# A minibinder interface on a sigma-E/Sigma-24/FecI factor

The target is a DNA-directed RNA polymerase sigma factor of the sigma-E/Sigma-24/FecI family, from Acetobacteraceae, or possibly one domain of it. Its binding site combines an extended stretch of backbone with a neighboring helical surface. None of the binders here has been made or tested, so all structures and binding effects are predictions.

Target sequence: MDLYETHRAGLLAYARRLSGDGVLAEDIVHDAWLLFSRQPAGSVVSPVSYLRTIIRNLLLGRLRRAAIERVSTSDFDVTVSTIVDNTVSPEDTVAARETVVRIMEAIDAMPDRQARAIRMYHFEGMKLREVAAVLGISIPLVHGLIAEGMAVCNRIRREGQ

Starting binder, 88 residues: MKKISKEDAVGVLRAKIKNSSLEEAERFAEILAKYLRRHHPDVYIEIEEVEDKKTGGTSFIVYVYMGENVDPLHVAFLAIGSYAKLKQ

Computed backbone of the complex, before any changes:
Amino acid sequence: MDLYETHRAGLLAYARRLSGDGVLAEDIVHDAWLLFSRQPAGSVVSPVSYLRTIIRNLLLGRLRRAAIERVSTSDFDVTVSTIVDNTVSPEDTVAARETVVRIMEAIDAMPDRQARAIRMYHFEGMKLREVAAVLGISIPLVHGLIAEGMAVCNRIRREGQ
Amino acid sequence: MKKISKEDAVGVLRAKIKNSSLEEAERFAEILAKYLRRHHPDVYIEIEEVEDKKTGGTSFIVYVYMGENVDPLHVAFLAIGSYAKLKQ
Repeated sequence: MDLYETHRAGLLAYARRLSGDGVLAEDIVHDAWLLFSRQPAGSVVSPVSYLRTIIRNLLLGRLRRAAIERVSTSDFDVTVSTIVDNTVSPEDTVAARETVVRIMEAIDAMPDRQARAIRMYHFEGMKLREVAAVLGISIPLVHGLIAEGMAVCNRIRREGQ
Repeated sequence: MKKISKEDAVGVLRAKIKNSSLEEAERFAEILAKYLRRHHPDVYIEIEEVEDKKTGGTSFIVYVYMGENVDPLHVAFLAIGSYAKLKQ
């Protein structure tokens, strides 16, 4: 049975209610399904509840990302470039930005504890033992959560190549 | 390798902070350097003051020069995070 086709209308209604934007709702539901499909088989106890969580996190992430982008376009801008023989390559600058945005969206759609672990480690510069202390879990578990999340991010990075 | 020279870098991050003060740019660079020392010791950081001729305002560019073993995506994430922390 195709879980997506069975529940698509309900998920759309949920996303539309949260966002107030039908076009955004369709994009969010589609993205949520793609991220759900990449999870290991059998790892999700309640697929519909998990999909609703992904939808909510994607919407919140888009609002967060829009706020960051507004700051970047007004007062803050970040680019990353390759240096070859003291020459900076403009092509790497454009690719890096688009890839970062897609990766941030994927992180926002992850389960809350995993997303928090990645944010604390990769965005806030915390060490693994510090992340473990904050989340109240073991260092090996934090390492596993981050590694699983980065595998998703790397897959997205490869797809953008 | 503990610290990279600018000449050996294979990547550079540019973080431009518009309409800012030297104090604000230095605080951003401090936060970013603290994060980078924890994760990527093979970096070299510079700050450049840039005058915006159109507005007369002052901008600052923080450069992070990176060696071969530094993940540029991680440095970009840390720069975004550092700016968000500066603006809390």

At the start, the binder's first strand runs along the target from Asp75 to Ile83, held by backbone hydrogen bonds. Its two helices meet target Phe76 and the region from Tyr121 to Glu130. Each candidate is made from, and compared with, the best design so far, called the parent sequence.

## The first strand and the flanking helices

The first candidate changes binder Arg38 to Phe. This first-helix arginine lies against target Lys127 and forms a salt bridge with Glu130. Predicted affinity goes down, and no reliable binding pose emerges. A phenyl ring cannot pair with a carboxylate and probably suits this charged patch poorly.

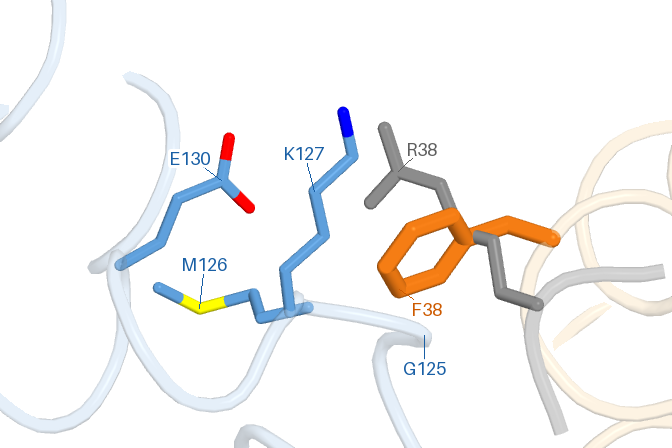
Binder Arg38 to Phe near target Lys127 and Glu130, with the old side chain gray, the new one orange and target residues blue. The close-ups each come from a single predicted structure, whose polar contacts are dashed; the text goes by what most predictions agree on, which may be fewer bonds.

The next candidate combines binder Ile17 to His, Tyr65 to Trp, Leu78 to Asn and Tyr83 to Leu. On the target, Ile17 touches Phe76, Tyr65 touches Ile83, Leu78 grazes Tyr121, His122 and Gly125, and Tyr83 covers Val71 and Phe76. If these edits are made, the binder is predicted to bind worse. Its placement becomes uncertain. Disturbing both neighbors of target Phe76 may matter, but no edit can be singled out.

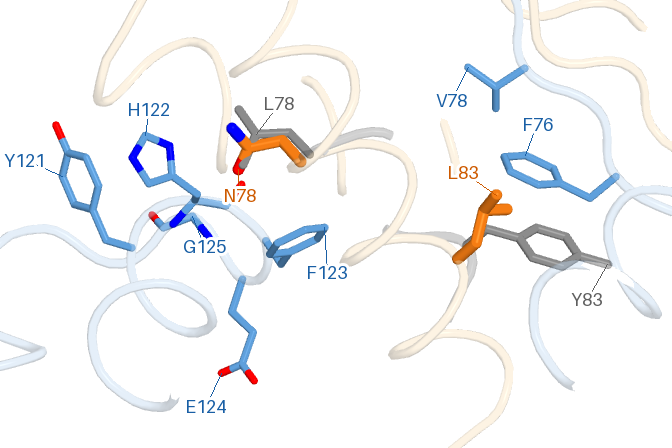
Binder Tyr83 to Leu and Leu78 to Asn, laid onto the parent's pose near target Phe76, Val78 and Tyr121 to Gly125.

Binder Gly11 to His adds a side chain to the first strand, where glycine only brushes target Ser81, Thr82 and Ile83. The variant is expected to keep the affinity of the parent sequence, which stays in place. Histidine rests against target Thr82, a contact that apparently adds little.

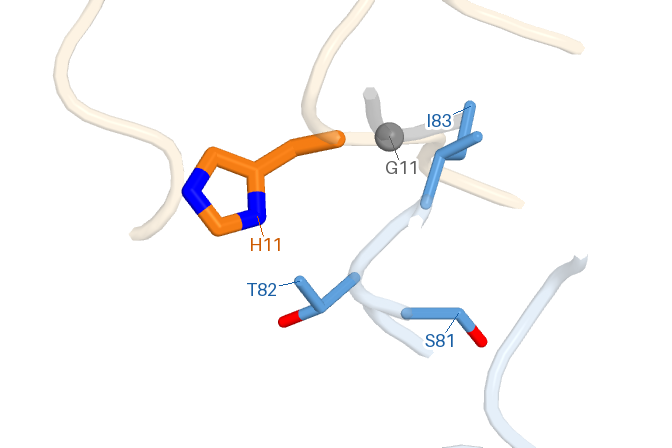
Binder Gly11 to His beside target Ser81, Thr82 and Ile83.

Binder Val12 to Ile, Leu13 to Phe and Arg14 to Lys come together with Tyr83 to Leu. The backbones of Val12 and Arg14 pair with target Ser81 and Thr79. Val12 also touches target Ile83, Leu13 meets Val78 and Val80, and binder Tyr83 covers Val71 and Phe76. Predicted affinity falls, with no dependable pose. Bulkier side chains could crowd the paired strands, though the loss of the tyrosine is another possible cause.

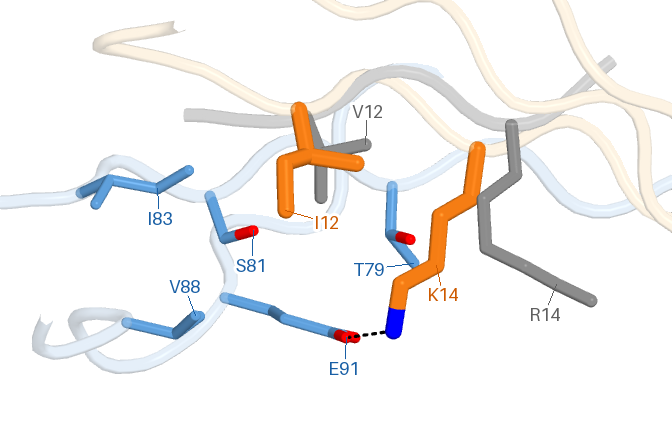
Binder Val12 to Ile and Arg14 to Lys near target Thr79, Ser81, Ile83, Val88 and Glu91.

Binder Ala79 to Leu enlarges a second-helix residue that lightly touches target Phe76 and Val78. With this edit, the binder is predicted to bind worse. The complex has no settled arrangement, perhaps because the space that holds a methyl group is too tight for leucine.

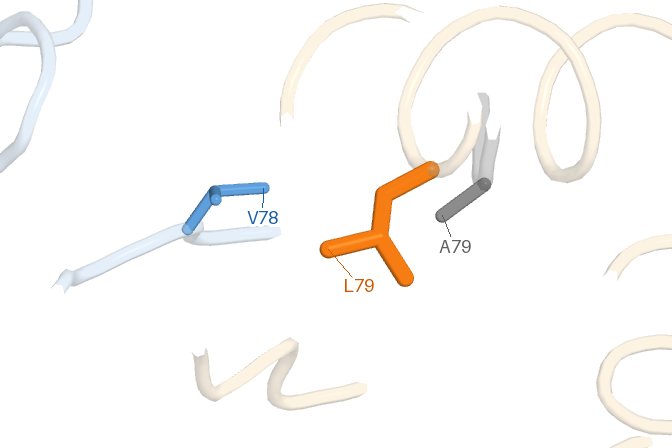
Binder Ala79 to Leu next to target Val78.

Binder Leu13 to Ile moves the branch point of a strand side chain that meets target Val78 and Val80. The variant should match the parent's predicted affinity, and it is not carried forward. Isoleucine keeps only the Val80 contact. Either aliphatic shape seems adequate, and isoleucine generally sits well in strands.

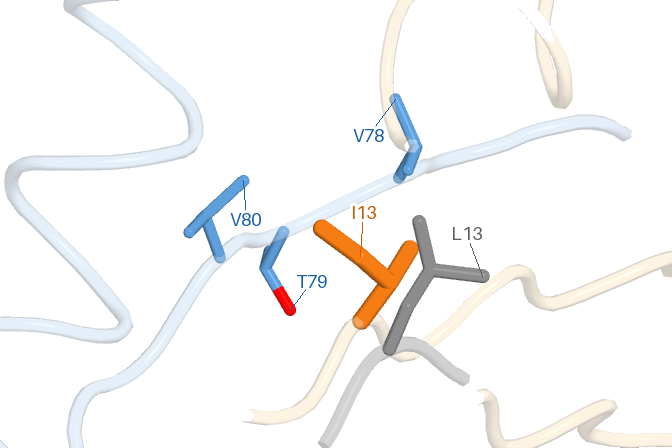
Binder Leu13 to Ile opposite target Val78, Thr79 and Val80.

Another candidate joins binder Val10 to His, Arg14 to Glu, Arg38 to Lys and Leu78 to Tyr. Val10 and Arg14 make backbone bonds to target Ile83 and Thr79, Arg38 meets Lys127 and Glu130, and Leu78 skims the surface around His122. Computed affinity drops, and the binder cannot be placed with confidence. The charge reversal or the added rings might be responsible, but their effects are not separable.

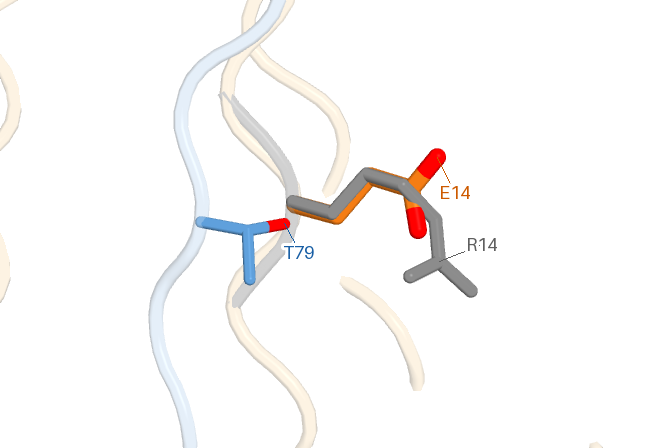
Binder Arg14 to Glu, laid onto the parent's pose beside target Thr79.

## The second helix, from His122 to Phe76

Binder Leu78 to Gln puts an amide where leucine makes only glancing contact with target Tyr121, His122 and Gly125. If this edit is made, the binder is predicted to bind better, and the candidate becomes the parent sequence. Gln78 hydrogen-bonds to the backbone of target His122 through both its side chain and its main chain. Binder Phe77 also reaches target Ile107, while binder His39 loses its bond to Gly125. The amide likely helps by satisfying a backbone group that leucine's side chain cannot.

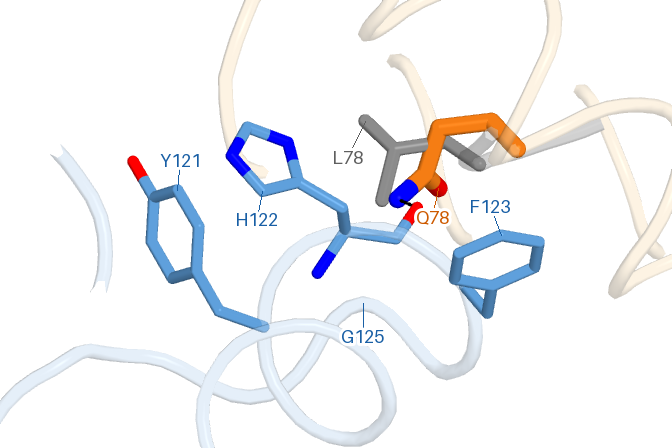
Binder Leu78 to Gln near target Tyr121, His122, Phe123 and Gly125.

Binder Tyr83 to Gln replaces the ring lying over target Val71 and Phe76. The variant is expected to lose a great deal of affinity. No credible pose is found, which suggests that this parent relies on the tyrosine to cover that hydrophobic patch.

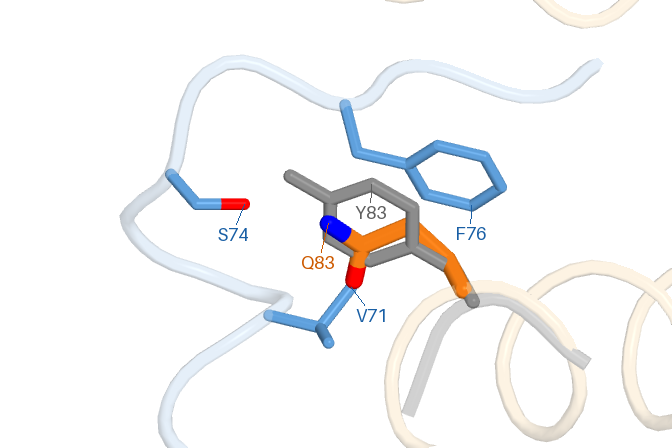
Binder Tyr83 to Gln, laid onto the parent's pose near target Val71, Ser74 and Phe76.

Across from the second helix, binder Tyr35 to Asn shortens a first-helix residue that rests on target Glu124 and Gly125. Predicted affinity stays about level, and the parent is retained. Asparagine makes no lasting contact with the target, so the ring probably contributes little here.

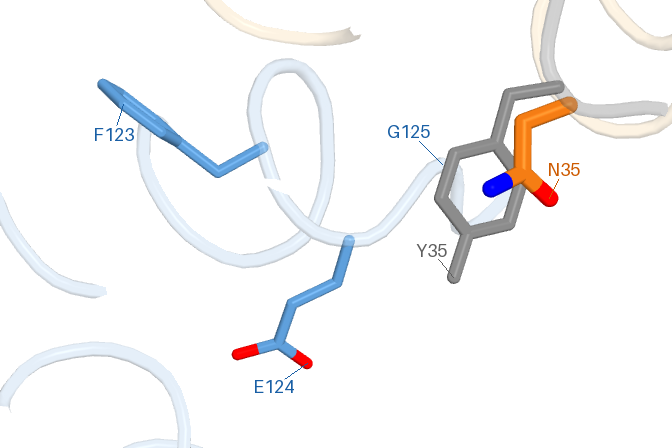
Binder Tyr35 to Asn near target Phe123, Glu124 and Gly125.

The following candidate carries binder Ala15 to Glu, Phe77 to Met, Ala79 to Ser and Tyr83 to His. Phe77 sits among target Ile103, Ile107, His122, Phe123 and Met150. The other three all lie by target Phe76, with Ala79 also near Val78 and Tyr83 on Val71. With these edits, the binder is predicted to bind far worse, and its position is unresolved. Surrounding Phe76 with polar groups while taking the ring out of a hydrophobic pocket plausibly costs much of the nonpolar contact, although the share of each edit is unknown.

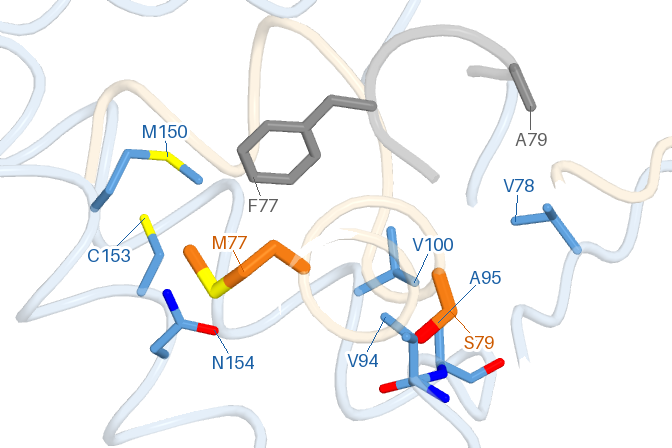
Binder Phe77 to Met and Ala79 to Ser, laid onto the parent's pose among target Val78, Val94, Val100, Met150 and Cys153.

## Around Arg64 and Asn154

Binder Lys85 to Glu reverses a second-helix charge that sits close to the likewise positive target Arg64. The variant is expected to gain affinity, and it becomes the parent sequence, carrying Gln78 along. Glu85 forms a salt bridge with Arg64, so repulsion turning into attraction is the likely reason. Binder Arg14 also pairs with target Glu91, binder Tyr35 moves from Gly125 to Arg64, and binder His39 bonds to the Tyr121 backbone. Binder Arg38 and Phe77 lose touch with target Lys127 and Ile107, respectively.

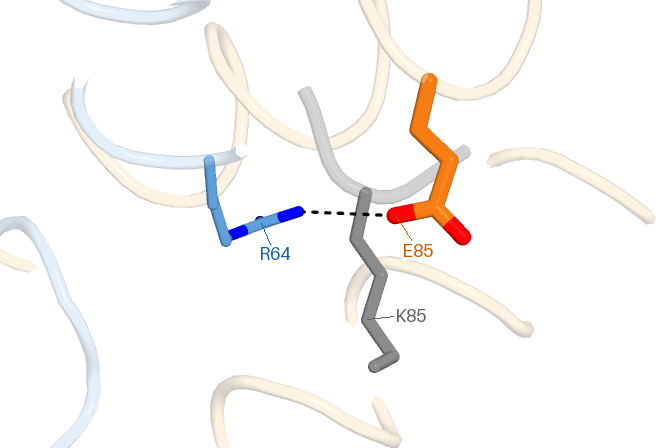
Binder Lys85 to Glu facing target Arg64.

Binder Asp71 to Phe alters the loop before the second helix, where aspartate hydrogen-bonds to target Asn154. Predicted affinity drops sharply, leaving no trustworthy pose. Phenylalanine cannot make that bond. An aspartate just ahead of a helix often stabilizes its first turn, so the binder's own shape may suffer too.

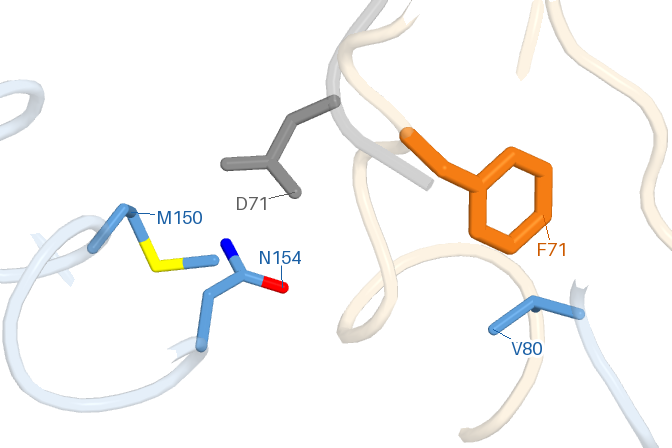
Binder Asp71 to Phe, laid onto the parent's pose near target Val80, Met150 and Asn154.

Binder Gln78 to Glu puts a charge on a residue that now hydrogen-bonds to both target Arg64 and the His122 backbone. If this edit is made, the binder is predicted to bind far worse. Glu78 gains a salt bridge with Arg64 but loses the His122 bond, probably because a carboxylate cannot donate a hydrogen as the amide does. The binder also loses its Arg14 bridge to target Glu91, its His39 bond to Tyr121 and its Tyr65 contact with Ile83. New contacts along target Val78, Val80 and Thr82 evidently do not compensate.

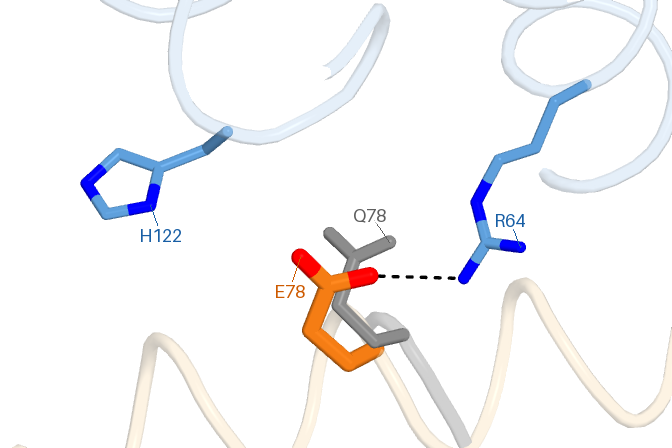
Binder Gln78 to Glu between target Arg64 and His122.

## The face toward Phe76, Val80 and Arg64

Binder Phe28 to Tyr, Pro72 to Leu, Ile80 to Leu and Tyr83 to Phe form one candidate. Phe28 and Tyr83 both touch target Phe76, Pro72 rests on Val80, and Ile80 meets Val71 and Ala95. The variant is expected to lose affinity heavily, and no firm pose results. The edits are mostly conservative, and the contacts do not explain the size of the loss.

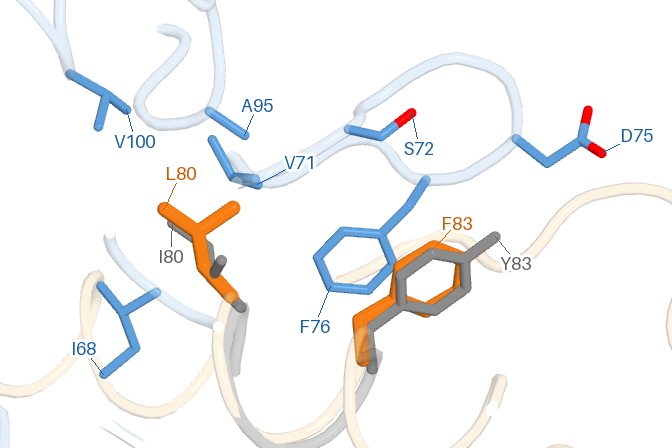
Binder Ile80 to Leu and Tyr83 to Phe, laid onto the parent's pose near target Ile68, Val71, Phe76, Ala95 and Val100.

A further candidate combines binder Gly11 to Asp, Leu22 to Lys, Ala76 to Leu and Tyr83 to Gln. Gly11 brushes target Ser81 to Ile83, first-helix Leu22 has no regular partner, Ala76 touches Val94, and Tyr83 lies on Phe76. Predicted affinity goes up, and all four edits pass into the parent sequence.

Binder Leu76 now spans target Val80 and Val94, and Gln83 lies against target Asp77 and bonds to its backbone. Asp11 and Lys22 have no steady contacts. The pose shifts and the strand pairing slides by two residues: binder Val12 takes over target Ile83 from Val10, and Arg14 pairs with Ser81. Tyr83 to Gln alone was strongly unfavorable in an earlier parent, so its effect appears to depend on context. The shifted pose may give glutamine a polar partner while leucine adds nonpolar contact, but no single edit can be credited.

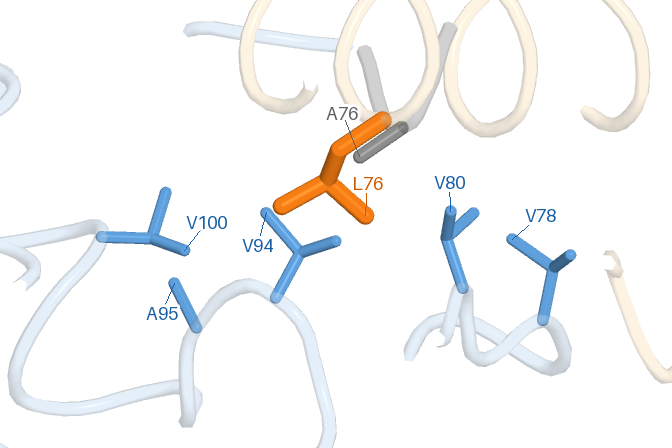
Binder Ala76 to Leu among target Val78, Val80, Val94, Ala95 and Val100.

Binder Ile80 to Met lengthens a side chain now lying against target Ile68 and Phe76. With this edit, the binder is predicted to bind about equally well, so the parent stands. Methionine keeps Phe76 and trades Ile68 for Val71, Ser72 and Val100. Binder His39 and Gln83 also pick up target Gly125 and Phe76. The wider reach may be offset by the cost of ordering a flexible side chain.

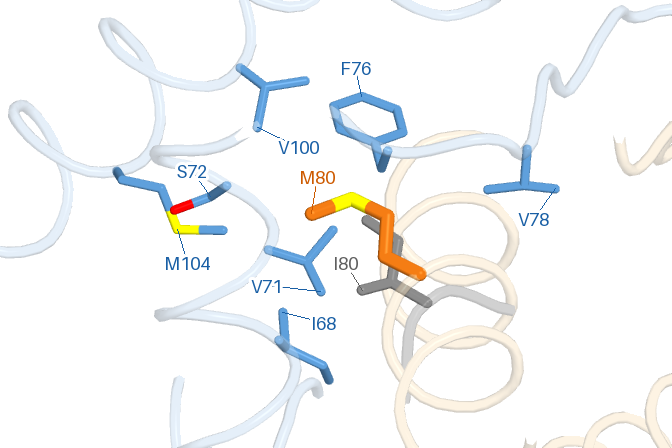
Binder Ile80 to Met among target Ile68, Val71, Ser72, Phe76 and Val100.

Binder Ser82 to Ala removes a second-helix hydroxyl that hydrogen-bonds to target Arg64. The variant is expected to lose affinity. Alanine holds no steady contact, and the pose shifts back to the earlier strand pairing, with binder Val10 opposite target Ile83 and Val12 opposite Ser81. The serine's bond therefore seems to help hold the newer arrangement.

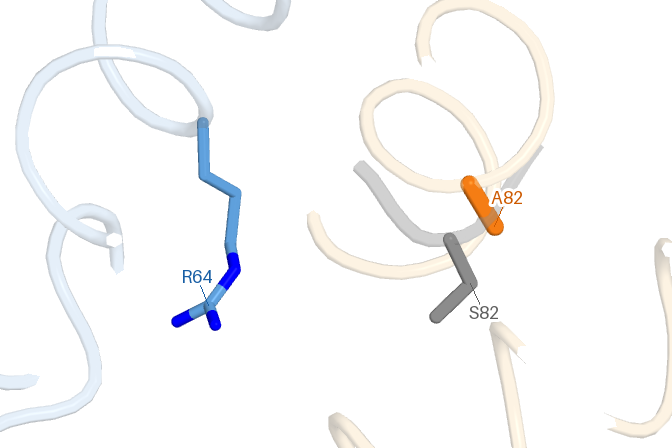
Binder Ser82 to Ala beside target Arg64.

## The whole interface

The best design overall carries Gly11 to Asp, Leu22 to Lys, Ala76 to Leu, Leu78 to Gln, Tyr83 to Gln and Lys85 to Glu. It is predicted to bind far better than the starting binder, with a confidently modelled interface.

Final sequence: MKKISKEDAVDVLRAKIKNSSKEEAERFAEILAKYLRRHHPDVYIEIEEVEDKKTGGTSFIVYVYMGENVDPLHVLFQAIGSQAELKQ

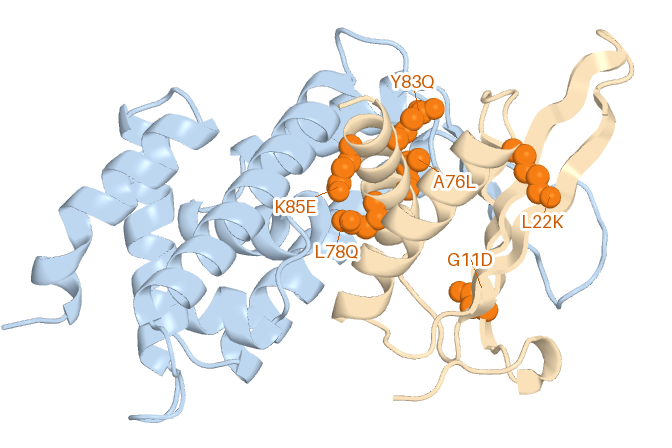
The final complex, with the target pale blue, the binder pale orange and the side chains that differ from the start as orange spheres.

The predictions favor a binder strand whose backbone at Val12, Arg14 and Lys16 pairs with target Ile83, Ser81 and Thr79, with an aliphatic side chain at binder position 13. Beside it, the second helix presents a hydrophobic face. Leu73 sits by target Ile103 and Met150, Leu76 by Val80 and Val94, Phe77 by Ile68, Met104 and Phe123, and isoleucine or methionine at position 80 by Phe76. Of these helix positions, only 80 is varied alone.

Around target Arg64, the predictions favor a polar cluster on the binder: an acid at position 85, a hydroxyl at 82, and a neutral amide at 78 that also bonds to the His122 backbone. They also favor keeping binder Arg38 for target Glu130 and Asp71 for Asn154. Binder His39 and His74 add hydrogen bonds near target Tyr121 and His122, and in the final pose Gln83 and Lys87 engage target Asp77.

The binder changes that the predictions disfavor are a positive charge at 85, a negative one at 78, loss of the hydroxyl at 82, leucine's bulk at 79, and phenylalanine at 38 or 71. Position 83 depends on its surroundings, since glutamine is favored there only with the accompanying edits and the shifted pose.